The target is an FMN-binding protein from Cellvibrionales. The site centres on a glycine-containing loop with a phenylalanine and a tryptophan to one side, an isoleucine among acidic residues to the other, and several arginines around it.

Target sequence: MVQSFGEQPPKPTMLWLNGEQREQASKILDRRFGGFRVRYWQQDDRTAWVMDEIGKELPITIGIVVADTGIEKVEILEYRESRGGEVKYPFFTSQFSGARLDEEKSSQKLDTDIDGISGATLSVRAVKKVATLALFFHHQISQPKSDDAQTAQTGH

The starting design was an 83-residue minibinder: NLLKEFSPYAPDLLGLAKEEKNPNYIALNLKQGIEDTEDFEEVIKKEIKKMSKKEKKKVKKSFKDFKAVLKEMLKEYEEKIAQ

Predicted starting complex, target first:
């Protein structure tokens, strides 16, 4: 459960994706993104996202809270494999606080270096990708229509 | 309009197996695609009701056929993963 909203989250909302948004999601995930919509919860300037991503073979269910200032919280809601569960611990999840999209990398990476976990490389990668994707989706809600020329800032 | 955005999505999802090598990702995408299609149908339910009888029947059959293909593909990949 994403704790930022306590035990009584607001009613969820749907973000319906266009082709450009799905293409960018695929680039962030480094795989084909097969979704047409994403569910999120919103309160004030914060959004909460719950998404599944494959670690080694099974999905990891990951909750991300994003504020306009960057990631507020990362929480592993469900971990289904026998190894790599250390991604749940604060020494890893707390590193995401304040992370934003790296404009110099076409908004495909976090602007923060995240220390990995020996023996959990695939799970670490999955959490990093989902965190990046949540930031991207948060920006889509905070922006005008997606067909506007909303590119990374030039001159970097 | 959501219907305009769904038209290119459907064939893209059906083709993802040709581009993706990891059957776990394919299964994840197919599960998500089935759920998203079901939610999309519910959201456009009123718009479908306003169509002519002929158009309504055609659209409903298209969604039914599309979901059936996705479910069959998902079953196939789930069997691959279980091996």
């Amino acid at each position: 459960m994403v704790q930022s909203f306590g035990e009584q989250p607001p009613k969820p909302t749907m973000l319906w994706l266009n082709g450009e948004q799905r293409e960018q999601a695929s680039k962030i995930l480094d795989r084909r993104f097969g979704g047409f919509r994403v569910r999120y919860w919103q309160q004030d300037d914060r959004t909460a996202w719950v998404m599944d991503e494959i670690g080694k073979e099974l999905p990891i269910t990951i909750g991300i809270v994003v504020a306009d200032t960057g990631i507020e919280k990362v929480e592993i809601l469900e971990y289904r494999e026998s190894r790599g569960g250390e991604v749940k611990y604060p020494f890893f999840t707390s590193q995401f606080s304040g992370a934003r999209l790296d404009e110099e990398k076409s908004s495909q990476k976090l602007d923060t270096d995240i220390d990995g976990i020996s023996g959990a490389t695939l799970s670490v990668r999955a959490v990093k990708k989902v965190a990046t994707l949540a930031l991207f989706f948060h920006h889509q809600i905070s922006q005008p229509k997606s067909d506007d020329a909303q590119t990374a800032q030039t001159g970097h | 309009n959501l219907l305009k955005e769904f038209s290119p999505y459907a064939p893209d999802l059906l083709g993802l197996a040709k581009e993706e090598k990891n059957p776990n990702y394919i299964a994840l995408n197919l599960k998500q695609g089935i759920e998203d299609t079901e939610d999309f149908e519910e959201v456009i339910k009123k718009e479908i009701k306003k169509m002519s009888k002929k158009e309504k029947k055609k659209v409903k059959k298209s969604f039914k056929d599309f979901k059936a293909v996705l479910k069959e593909m998902l079953k196939e990949y789930e069997e691959k993963i279980a091996q």

All complexes described here were modelled, and every binding outcome is a prediction rather than a measurement.

Two binder helices formed the starting interface. The first met target Trp16, Asn18, Arg22 and the loop around Gly34 and Phe36, while the second ran from target Ile54 across that loop to Arg37 and Trp16. Each variant was built on and compared with the working design, the best found up to that point.

All told, the Asn24Phe variant was predicted to bind far more weakly. Asn24, on the binder's second helix, had rested against target Ile54 and Glu57. With phenylalanine there, no reliable binding pose emerged. A large ring may fit poorly at this partly charged edge.

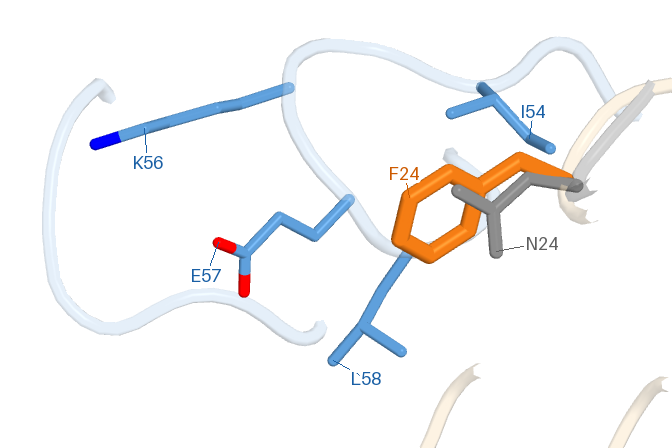
Asn24Phe is shown with the old side chain in gray, the new one in orange and target residues, including Ile54 and Glu57, in blue. Dashes in these pictures mark polar contacts in a single prediction; some don't hold up in repeat predictions, and the text doesn't count them.

Tyr9Phe/Gln32Asn left the design a much weaker predicted binder. Tyr9, on the first helix, had covered target Arg22 and Gly34 through Phe36 and hydrogen-bonded to the Gly34 backbone. Gln32, on the second, had touched target Phe33 and Gly35. The variant could not be placed with confidence, and either the missing hydroxyl or the shorter amide could be responsible.

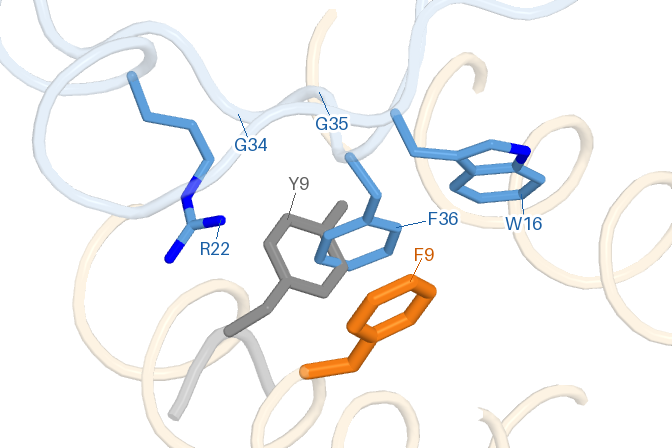
Tyr9Phe is shown with target Arg22, Gly34, Gly35 and Phe36.

Relative to the working design, Asn29Ile/Phe40Tyr was expected to bind far worse. On the second helix, Asn29 had hydrogen-bonded to target Arg31 and the backbone of Arg32 and Gly34. Isoleucine, whose side chain cannot form such bonds, found no lasting contact. Binder Tyr40 kept the old phenylalanine's contact with target Trp16 but lost Phe36, so both swaps were plausible causes.

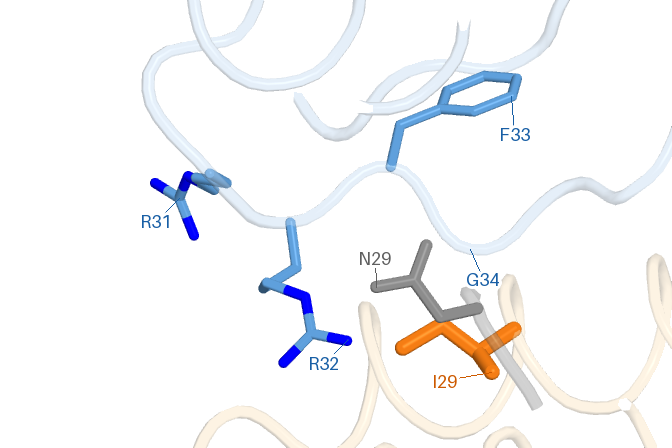
Asn29Ile is shown beside target Arg31, Arg32, Phe33 and Gly34.

Assessed for target binding, Glu5Tyr/Asp36Glu was computed to fall far below the working design. First-helix Glu5 had lain against target Asn18 and Phe36, whereas tyrosine settled on nothing. On the second helix, Glu36 kept Asp36's hydrogen bond to the target Phe36 backbone but lost the salt bridge and backbone bond to Arg37. Preserving the charge did not preserve the pairing, although the cost cannot be assigned to that swap alone.

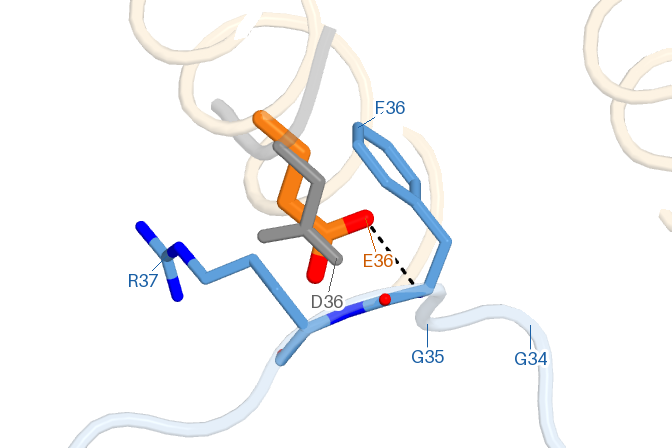
Asp36Glu is shown with target Gly35, Phe36 and Arg37.

The bottom line on Tyr25Phe was poorer predicted binding. This second-helix ring still lay against target Arg31 and Ile54, but binder Asn24 and Leu28 both came off Ile54 as new contacts formed elsewhere. The hydroxyl had shown no steady hydrogen bond, so it may have mattered indirectly, by influencing how the helix sat.

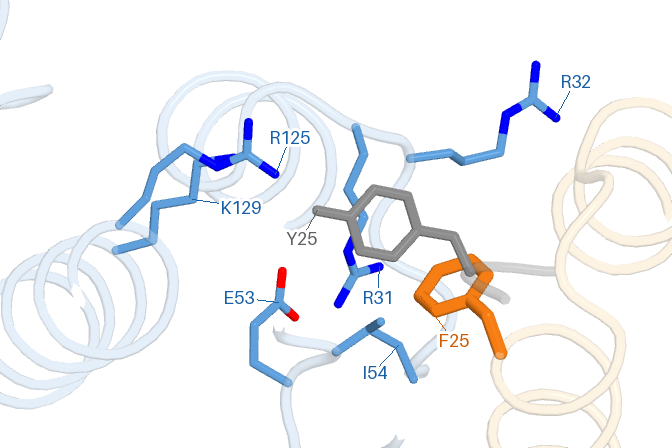
Tyr25Phe is shown among target Arg31, Arg32, Glu53 and Ile54.

With Glu20Ala/Asp36Asn applied, the hold on the target was predicted to weaken greatly. Glu20, in a binder loop, had only grazed target Arg31 and Arg32, while Asp36 had paired with target Arg37. No dependable pose was found. Removing negative charge opposite these arginines is a plausible explanation.

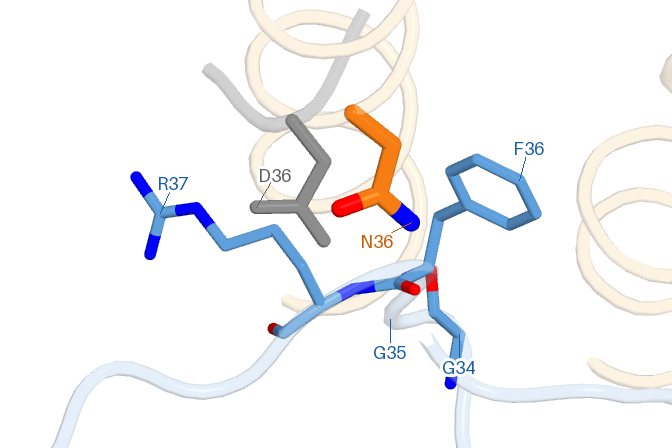
Asp36Asn, with the variant laid onto the earlier pose, is shown near target Phe36 and Arg37.

Overall, the Glu5Pro/Gln32Trp variant was modelled as binding far more weakly. Its placement was too uncertain to tell what became of Glu5's contacts with target Asn18 and Phe36, or Gln32's with Phe33 and Gly35. Proline may have disturbed the first helix, and tryptophan may have crowded the target loop.

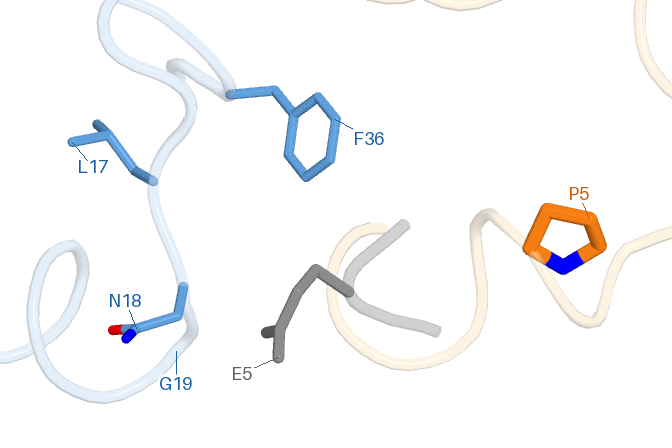
Glu5Pro, superimposed on the earlier pose, is shown with target Asn18, Gly19 and Phe36.

Glu5Gln/Tyr25Asp made the design a weaker binder in the prediction. Gln5 left target Asn18 and Phe36 and merely brushed Trp16. Asp25 stayed against target Arg31 but lacked the ring that had reached Ile54. A new salt bridge from binder Asp12 to target Arg22 apparently did not make up the difference.

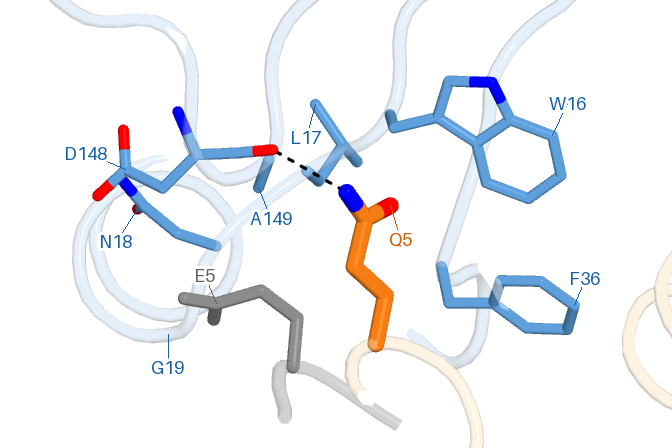
Glu5Gln is shown near target Trp16, Asn18 and Phe36.

Compared with the working design, Asn24Ile/Asp36Gln was predicted to bind much worse. Isoleucine put a branched hydrocarbon where Asn24 had met target Ile54 and Glu57, and glutamine removed the charge that had paired with target Arg37. The model gave no trustworthy arrangement from which to read new contacts.

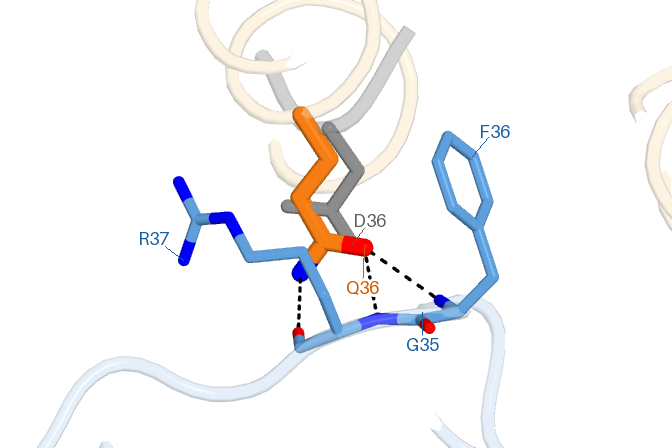
Asp36Gln is shown beside target Gly35, Phe36 and Arg37.

For Asn24Phe/Tyr25Ser, computed binding was far weaker than the working design's. Both original residues had touched target Ile54, and the variant had no well-defined pose. Asn24Phe had already been very costly alone, so this result said little about serine.

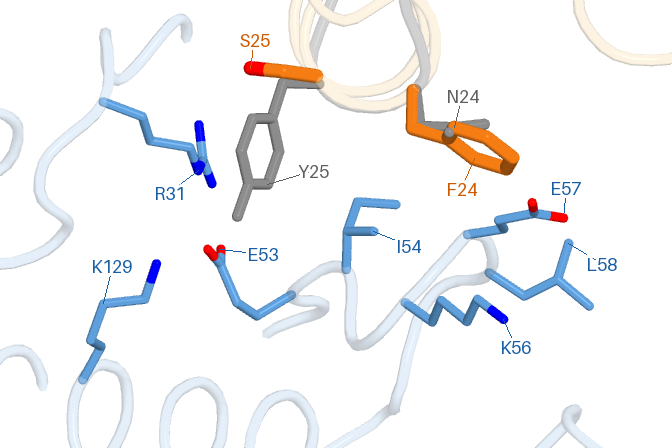
Asn24Phe/Tyr25Ser, laid onto the earlier pose, is shown with target Arg31, Ile54 and Glu57.

The verdict on Glu5Phe/Pro8Arg was much poorer predicted binding. Phe5 gave up the glutamate's contacts with target Asn18 and Phe36, and binder Leu2 came away from target Trp16. Position 8, also on the first helix, made no consistent contact as proline or arginine. The losses suggest that the start of this helix had loosened.

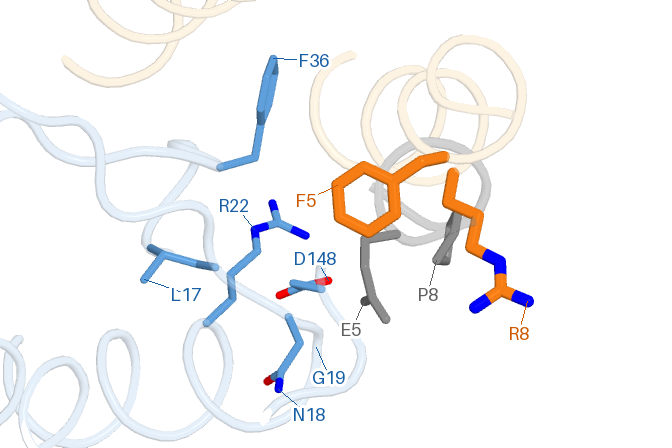
Glu5Phe/Pro8Arg is shown near target Asn18, Arg22 and Phe36.

When Leu28Gly/Phe40Ile was applied, binding was expected to weaken sharply. Second-helix Leu28 had leaned on target Asp52 and Ile54. Glycine reached neither, and binder Asn24 also lost its contacts, while Ile40 still met target Trp16 and Phe36. Glycine leaves a gap and tends to destabilize helices, but neither swap was tested alone.

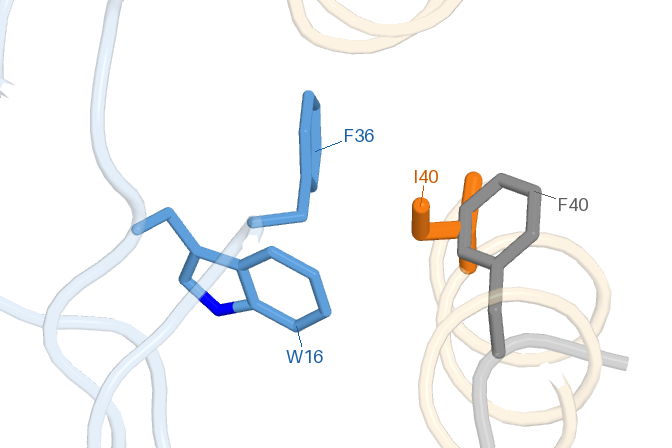
Phe40Ile is shown against target Trp16 and Phe36.

In sum, the Tyr9Val variant was predicted to bind far more weakly. Valine retained only target Phe36, losing Arg22, the glycines and the backbone hydrogen bond. Binder Leu2 and Glu5 lost contacts too. The short, branched side chain probably could not span the loop as tyrosine had.

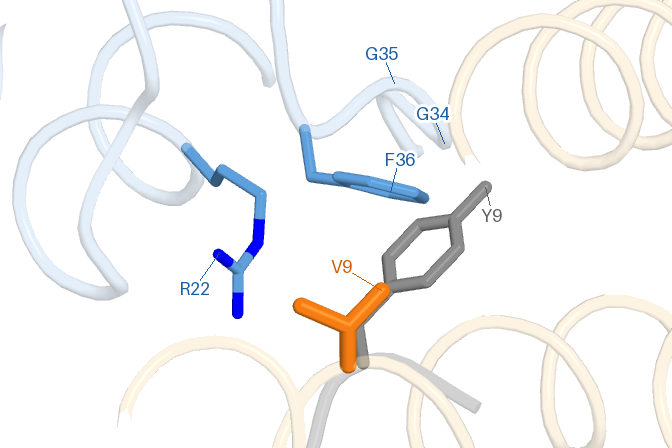
Tyr9Val is shown with target Arg22, Gly34, Gly35 and Phe36.

Gln32Arg left the design a stronger predicted binder. The new arginine kept the contact with target Phe33, gave up Gly35 and hydrogen-bonded to the backbone of target Asp52, probably helped by its greater reach. Elsewhere, binder Glu20 gained a salt bridge to target Arg31, and binder Leu16 and Tyr25 engaged the target's own Arg32, although binder Asn29 lost some hydrogen bonds. The benefit may therefore reflect a broader resettling. This variant became the working design.

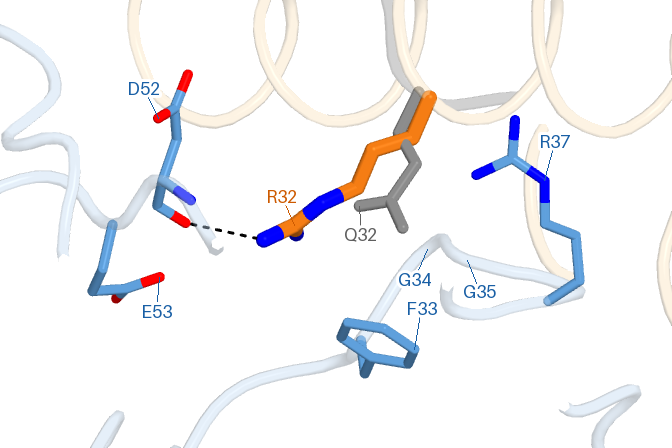
Gln32Arg is shown with target Phe33, Gly35, Asp52 and Glu53.

Relative to the new working design, Tyr25Gln was expected to bind far worse. Tyr25 had by now added a hydrogen bond to the target Arg32 backbone to its contacts with Arg31 and Ile54, and glutamine kept only Ile54. A flexible amide seemed unable to bridge these parts of the site.

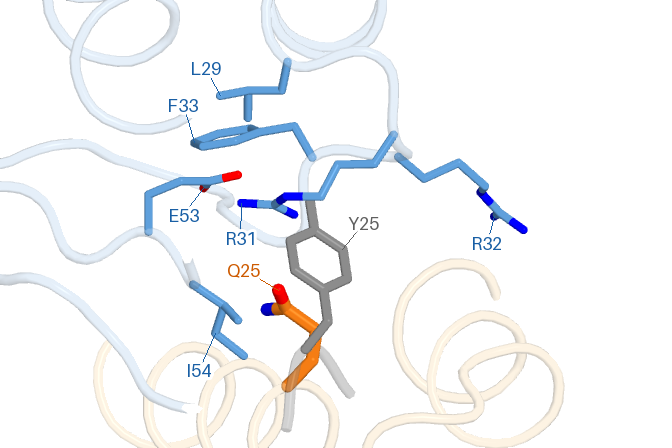
Tyr25Gln is shown among target Arg31, Arg32 and Ile54.

Assessed against the target, Pro8Lys/Leu28Phe was predicted to bind more strongly than the working design. Phe28 retained leucine's contacts with target Asp52 and Ile54 and extended to Pro59, whose ring offers a good surface for an aromatic. Lys8, like the proline, only skimmed target Arg22, though it may have suited the helix better. Their contributions were not separated, and both swaps joined Gln32Arg in the working design.

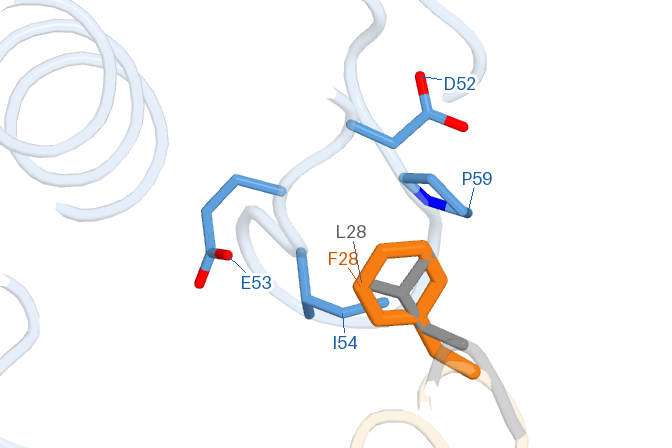
Leu28Phe is shown beside target Asp52, Ile54 and Pro59.

The upshot of Asp39Lys was essentially unchanged predicted binding. On the second helix, Asp39 had formed salt bridges with target Arg37 and Arg39. Lysine instead lay along target Trp16 and Arg37, and binder Asp36 gained a bond to the Arg37 backbone. These gains may have offset the charge reversal. The swap was not kept.

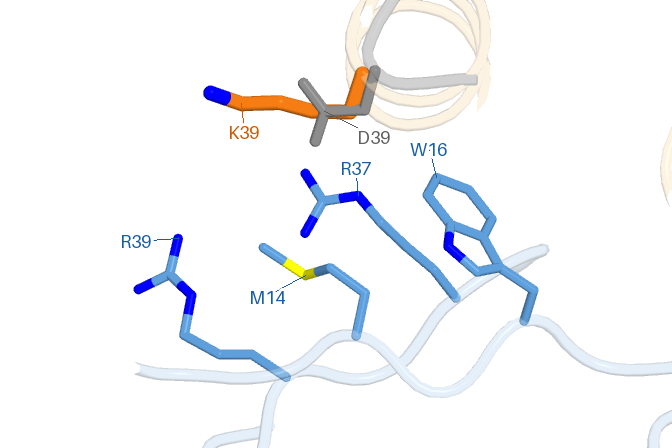
Asp39Lys is shown with target Trp16, Arg37 and Arg39.

With Glu5Trp in place, modelled binding weakened greatly. Glu5 had touched target Asn18 and Phe36 and hydrogen-bonded to the Gly19 backbone, whereas tryptophan moved onto Trp16 and Leu17. Binder Leu2 lost target Trp16, and Tyr9 lost target Arg22 and its bond to Gly34. The bulky ring appeared to gain contacts at its neighbours' expense.

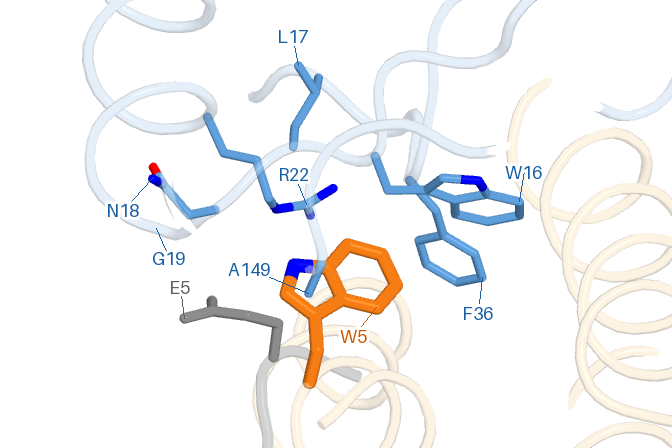
Glu5Trp is shown near target Trp16, Leu17, Asn18 and Gly19.

The best design overall carried Pro8Lys/Leu28Phe/Gln32Arg. It was predicted to bind far better than the starting design, with a confidently modelled interface.

Final sequence: NLLKEFSKYAPDLLGLAKEEKNPNYIAFNLKRGIEDTEDFEEVIKKEIKKMSKKEKKKVKKSFKDFKAVLKEMLKEYEEKIAQ

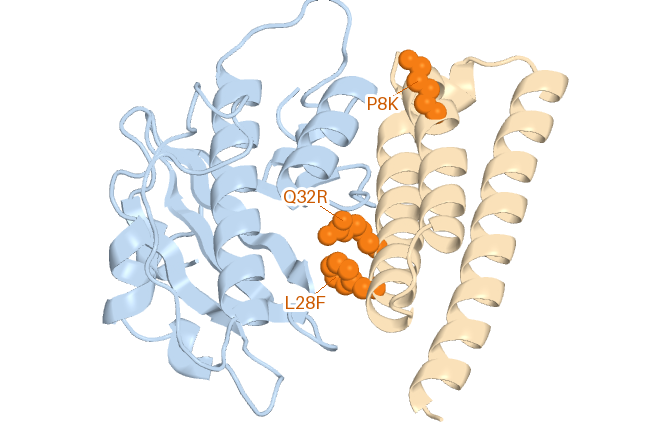
The final complex is shown with the target in pale blue, the binder in pale orange and the Pro8Lys/Leu28Phe/Gln32Arg side chains as orange spheres.

The predictions favored a binder that covered target Trp16 and Phe36 with hydrophobic side chains, here Leu2, Phe6, Phe40 and Val43, while offering hydrogen bonds to the loop's backbone. Tyrosine was preferred at binder positions 9 and 25, where it combined broad packing with such bonds. Acidic Asp12, Glu19, Glu20 and Asp36 matched target Arg22, Arg32, Arg31 and Arg37, respectively. Every variant replacing Asp36 fared far worse, though each carried another swap, whereas binder position 39 tolerated charge reversal.

Toward target Asp52, Ile54 and Pro59, the predictions favored phenylalanine at binder position 28, tested only alongside Lys8. They also favored arginine at binder position 32, although in the final model it rested on target Gly35 without a steady bond to Asp52. They argued against aromatic rings in place of binder Glu5 or Asn24 and against trimming either tyrosine, and, less certainly because the swaps were paired, against giving up the small polar side chains of Asn29 and Asp36.